# Minibinder design against a ferrous iron transporter FeoA-like domain-containing protein

The target is a ferrous iron transporter FeoA-like domain-containing protein from unclassified Candidatus Margulisiibacteriota.

Target sequence: MFPLVMLNVGELAQVSEVFYRQTGDDVYLERLESMGIRSGREISVVTNNRNGPLVVLVGNSRIALARNIAKKIMVRRI

Starting binder: SRRRVAPVILFDDDENENGVIVAAVIYRDEDGRLRFRLLVLPPADAANAEELVLESEEAEEHDVPPGATEEDAFEEALRRGWEVLRRQ

Every structure and outcome described here is computed, not measured.

## 1. D14T + P43I + L78A

Status of D14T + P43I + L78A: predicted affinity greatly diminished versus the starting binder. Originally, loop residue D14 lies against target Y28 and I69 and pairs with target K72, P43 touches target R31, and helical L78 meets target V55. The variant removes a charge, a rigid ring and some hydrophobic bulk together. It has no reliable docked structure, so the causes cannot be separated.

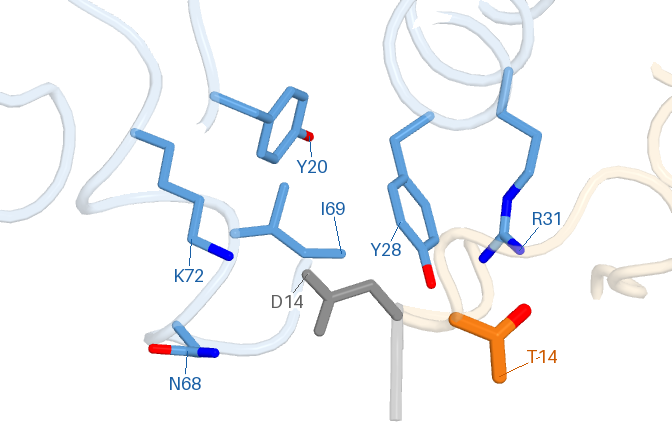
D14T overlaid on the earlier pose near target Y28, I69 and K72, with the old side chain gray, the new one orange and target residues blue. Throughout, dashed lines are the polar contacts of just the one model drawn; only those that persist from model to model count as bonds in the text.

## 2. D13V

The D13V variant is predicted to lose much of its affinity. Binder D13 rests on target A66 just beyond the first strand, and with valine no dependable pose emerges. A branched, nonpolar side chain may suit this loop's shape poorly.

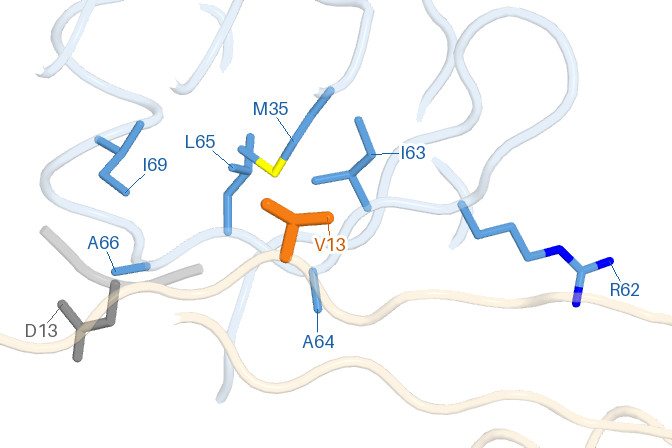
D13V overlaid on the earlier pose near target A64, L65 and A66.

## 3. V8L

Our calculations indicate that V8L is roughly neutral toward complex formation. Leucine keeps this strand position's backbone hydrogen bond to target R62 but gives up the contact with target S61, while binder L10 picks up target I63. The backbone seems to matter more than the side chain here. V8 stays.

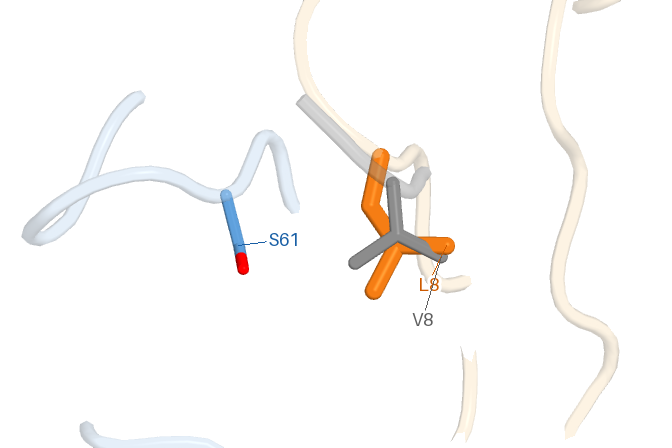
V8L beside target S61.

## 4. D12L

Note on D12L: predicted binding goes up sharply. In the binder's first strand, D12 touches target R31 and M35 and forms a salt bridge with R31. Leucine gives up that bridge but keeps both contacts and the backbone hydrogen bonds to target A64 and A66, and it also reaches target L32, L65 and I69. Filling this largely hydrophobic pocket apparently outweighs the charge pair. Although binder D13 loses touch with target A66, this variant becomes the running best.

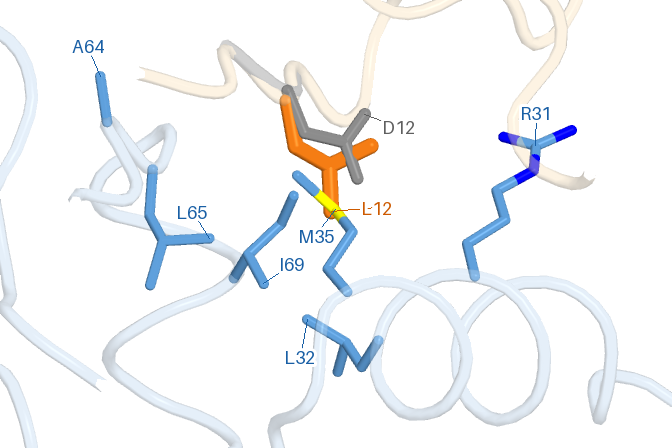
D12L among target R31, L32, M35, L65 and I69.

## 5. F11M + L12D + L78F

Mutant: F11M + L12D + L78F; predicted classification: strongly affinity-reducing. No credible pose is obtained. Returning a charge to the pocket at binder position 12 undoes the previous gain and probably contributes, but the replacements at F11, against target A64, and L78, against target V55, may also matter.

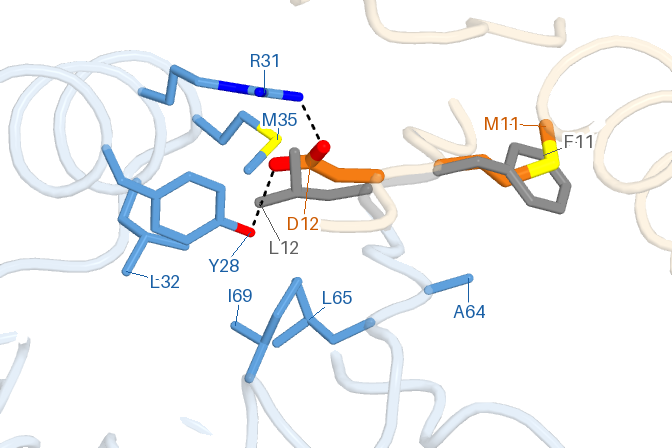
L12D and F11M with target L32, M35, A64 and L65.

## 6. A47L

Status of A47L: predicted affinity about the same as the running best. Alanine and leucine alike only graze target S34 from the binder's first helix, so the extra bulk seems to find nothing to fill. A47 is kept.

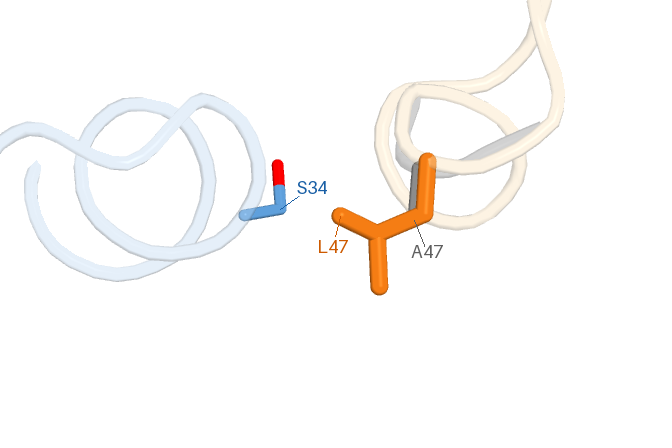
A47L near target S34.

## 7. P66A

The P66A variant is expected to roughly keep its affinity. This binder loop position makes no lasting target contact with either residue, which fits the lack of effect. The replacement is not carried forward.

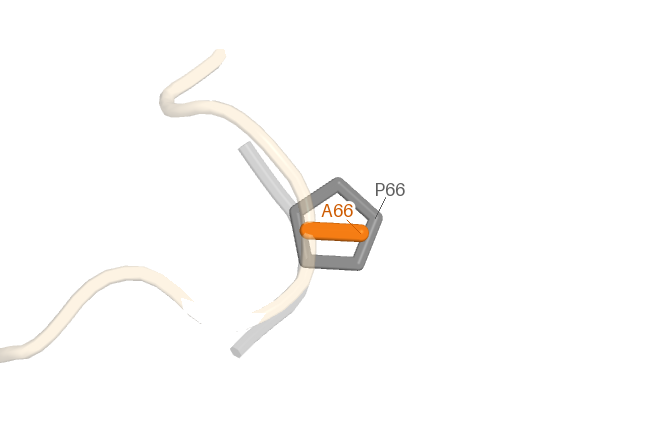
P66A, with no target residue close enough to draw.

## 8. I9Y

Our calculations indicate that I9Y disfavors complex formation. Binder I9, in the first strand, lies against target R62. Tyrosine keeps that contact and adds a hydrogen bond to it, so the contacts do not explain the loss.

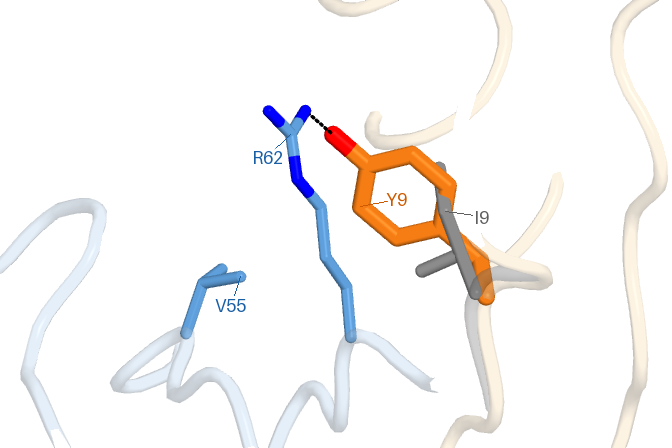
I9Y with target V55 and R62.

## 9. P7D + N18G + A44P

Note on P7D + N18G + A44P: predicted binding goes up substantially. Binder P7 touches target S61 and R62, whereas D7 keeps the R62 contact and adds a salt bridge. Loop residues N18 and A44 have no persistent target contacts, but G18 makes a backbone hydrogen bond to target R31, and P44 brushes target R31 and S34.

Elsewhere, binder N16 and G19 gain backbone hydrogen bonds to target Y28 and R31 respectively, and D13 regains target A66. Binder V8 loses target S61, and P43 loses a hydrogen bond to target S34. Charge pairing and a better-seated loop are plausible contributors, though no replacement is tested alone. All three join L12 in the running best.

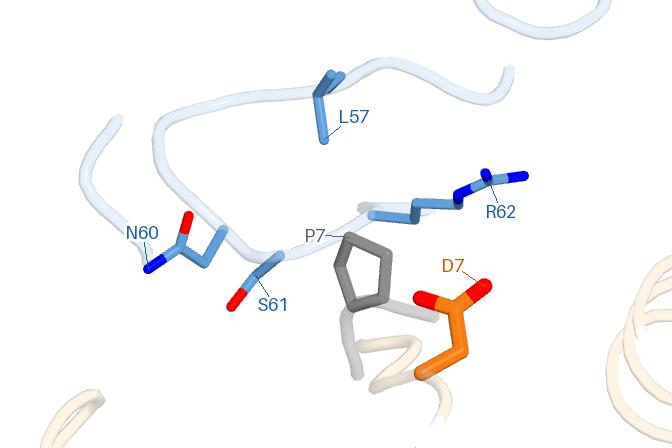
P7D beside target S61 and R62.

## 10. P43A

Mutant: P43A; predicted classification: strongly affinity-reducing. Binder P43 only skims target R31, and alanine sits more firmly against it. However, binder G18 and G19 lose their hydrogen bonds to that arginine, and I21 loses contact with it. Proline may act indirectly, by maintaining the arrangement around target R31.

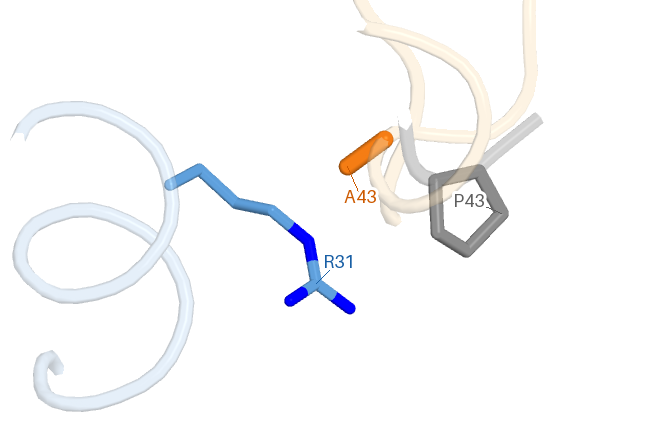
P43A beside target R31.

## 11. N16Y

Status of N16Y: predicted affinity far below the running best. Both residues make a backbone hydrogen bond to target Y28, leaving the drop unexplained by contacts. Asparagine may support a binder loop shape that tyrosine does not.

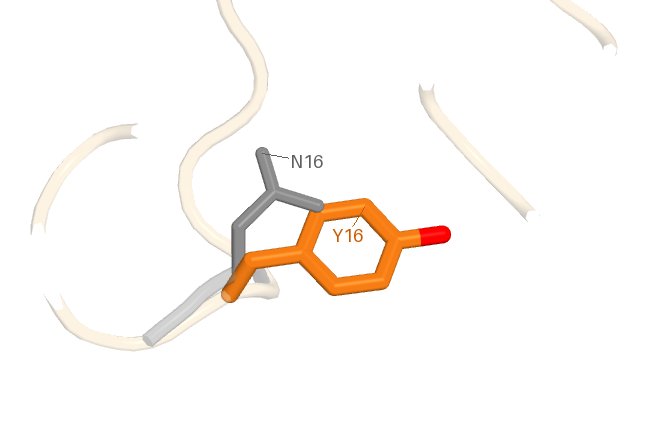
N16Y, with no target residue near enough to be shown.

## 12. R4E + P43A + A47E

The R4E + P43A + A47E variant is predicted to lose considerable affinity. Binder positions 4 and 47 hold no steady target contact before or after. A43 again leans on target R31, while binder L12 and G18 lose their links to it and N16 loses its bond to target Y28. P43A alone gives a large loss, so the glutamates need not be responsible.

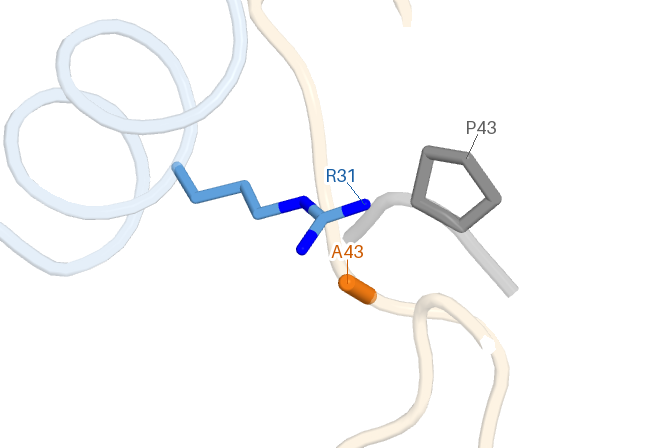
P43A next to target R31.

## 13. P43A + G67D + V84L

Our calculations indicate that P43A + G67D + V84L disfavors complex formation, though less severely than the other P43A variants. None of the new residues consistently touches the target. Binder G18 and I21 again disengage from target R31, and W82 loses target A64. The recurring disturbance around R31 points to P43A, but the contacts do not explain the milder outcome.

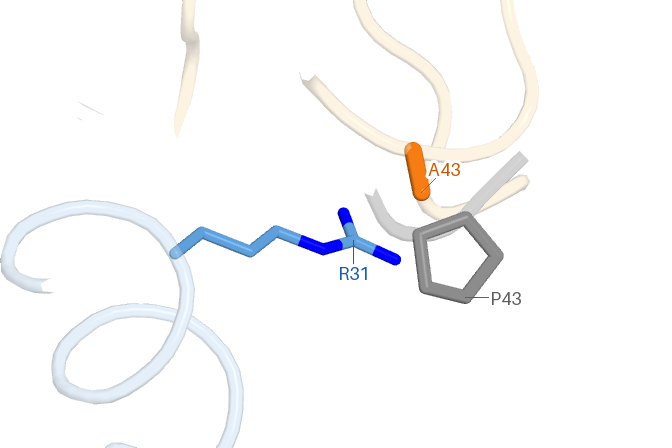
P43A and target R31.

## 14. F11K + D13N + N16D

Note on F11K + D13N + N16D: predicted binding goes down steeply. The original binder residues engage target A64, A66 and Y28 respectively, and the variant cannot be placed with confidence. Lysine against the nonpolar A64 could be costly, as could moving a charge within the loop, but neither effect is isolated.

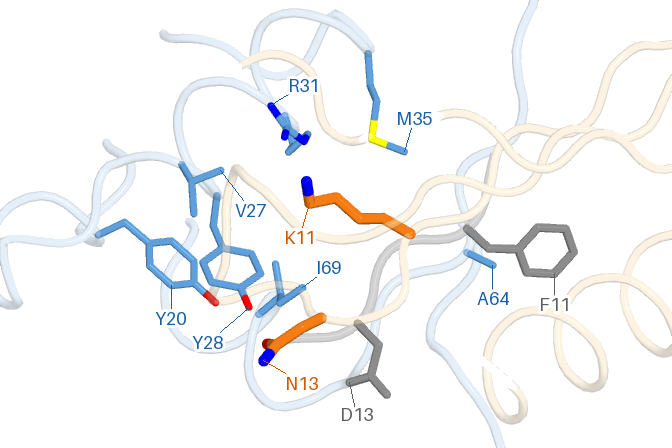
F11K and D13N overlaid on the earlier pose near target Y28, R31 and A64.

## 15. W82I

Mutant: W82I; predicted classification: strongly affinity-reducing. From the binder's second helix, W82 covers target P53, A64 and A66, whereas isoleucine reaches only P53. The broad indole ring seems necessary to span this nonpolar patch.

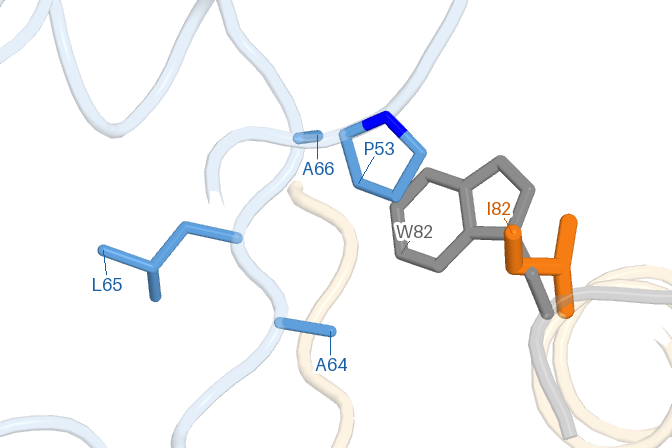
W82I facing target P53, A64 and A66.

## 16. L12Y + D14Y + N16M

Status of L12Y + D14Y + N16M: predicted affinity markedly diminished versus the running best. Binder Y12 retains all of leucine's partners. Y14 still lies against target Y28 and I69 but lacks aspartate's hydrogen bonds to target Y28 and N68, and M16 loses the backbone bond to Y28. The loop's lost polar contacts are a plausible cause, so L12Y cannot be judged separately.

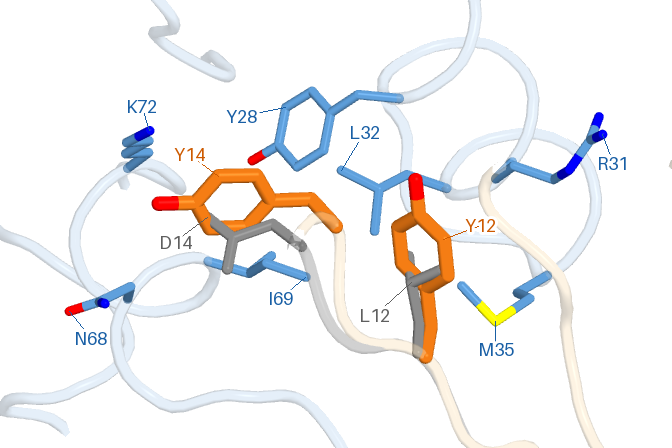
L12Y and D14Y among target Y28, L32, M35, N68 and I69.

## 17. D7E + D14P + F74K

The D7E + D14P + F74K variant is expected to lose a great deal of affinity. Binder E7 preserves the salt bridge to target R62. P14 drops the hydrogen bonds to target Y28 and N68, and binder N16, G18 and G19 lose theirs too. In the second helix, F74 rests on target V46, V55 and R62, whereas lysine abandons that packing and brings a positive charge near R62. Either loop disruption or repulsion could account for the result.

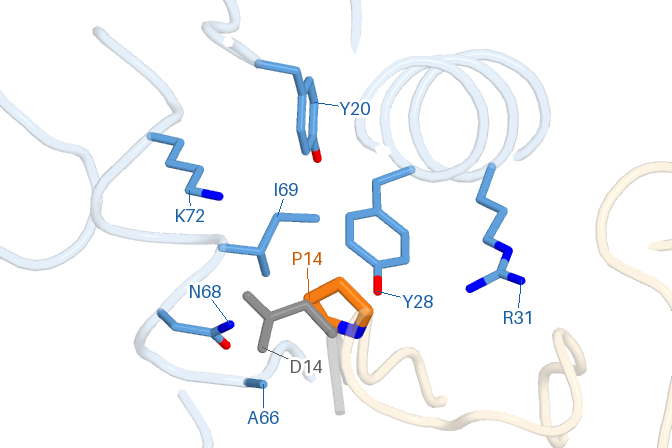
D14P near target Y28, R31, N68 and I69.

## 18. I21F

Our calculations indicate that I21F strongly disfavors complex formation. Binder loop residue I21 sits against target R31 and M35, but phenylalanine meets target Y28 instead, and the binder shifts. Binder V8 loses its backbone bond to target R62, L12 loses target L65, and N16 loses its bond to Y28. The ring is probably too bulky for isoleucine's place.

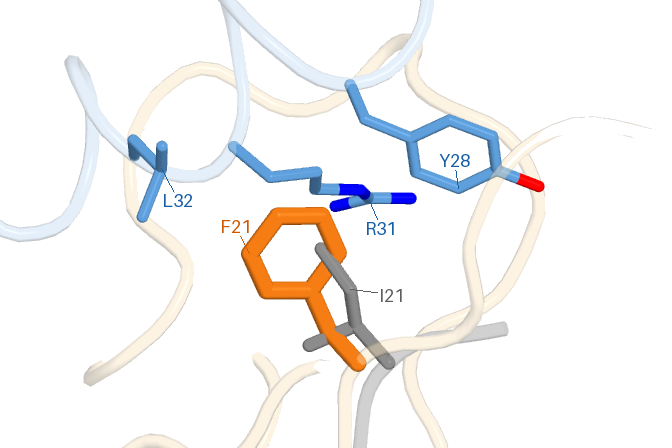
I21F near target Y28, R31 and L32, with the old binder overlaid on the new pose.

## 19. D14Y

Note on D14Y: predicted binding goes down sharply. Tyrosine keeps the packing on target Y28 and I69 and the backbone bond to Y28. It loses the hydrogen bond to target N68, and binder G18 lets go of target R31. This replacement alone could explain the loss in variant 16, and it suggests that a small, charged side chain helps organize the loop.

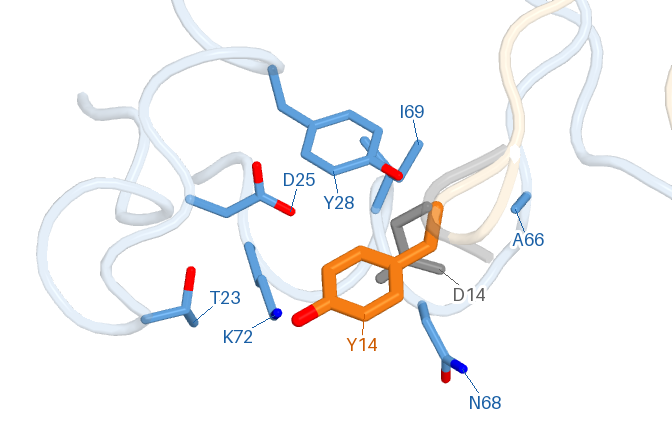
D14Y near target Y28, N68, I69 and K72.

## The best design and what the target wants

The best design is variant 9, carrying P7D + D12L + N18G + A44P. Its modelled interface is confident, and its predicted binding is far better than the starting binder's.

Final binder: SRRRVADVILFLDDENEGGVIVAAVIYRDEDGRLRFRLLVLPPPDAANAEELVLESEEAEEHDVPPGATEEDAFEEALRRGWEVLRRQ

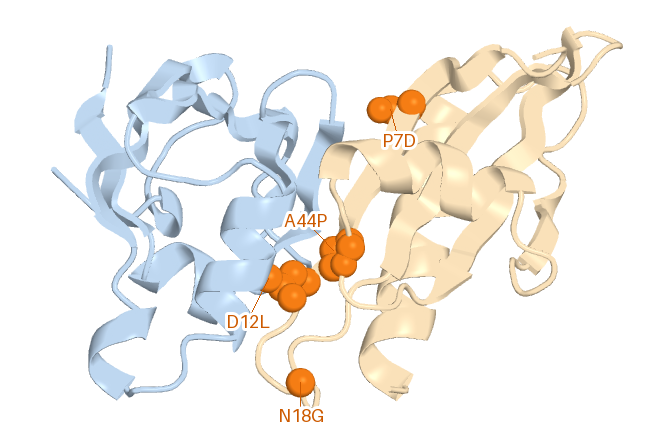
The final complex, with the target pale blue, the binder pale orange and side chains that differ from the start as orange spheres.

The predictions favor a binder strand whose positions 8, 10 and 12 pair through the backbone with target R62, A64 and A66. Leucine at position 12, among target L32, M35, L65 and I69, gives the clearest single gain over the start. Hydrophobic residues complete the interface: binder L10, I21 and A46 on target M35, F11 on A64, and F74 and L78 on V55. Position 82 favors a broad aromatic ring over target P53, A64 and A66.

Near target Y28 and R31, the predictions favor keeping the binder's small loop residues D13, D14, N16, G18 and G19, together with P43. An acidic residue at binder position 7 complements target R62, although D7, G18 and P44 are supported only as a group.

The predictions argue against aspartate at binder position 12, valine at 13, alanine at 43, isoleucine at 82, and aromatic replacements at 9, 14, 16 or 21. Positive charge beside target R62 is also suspect, though untested alone.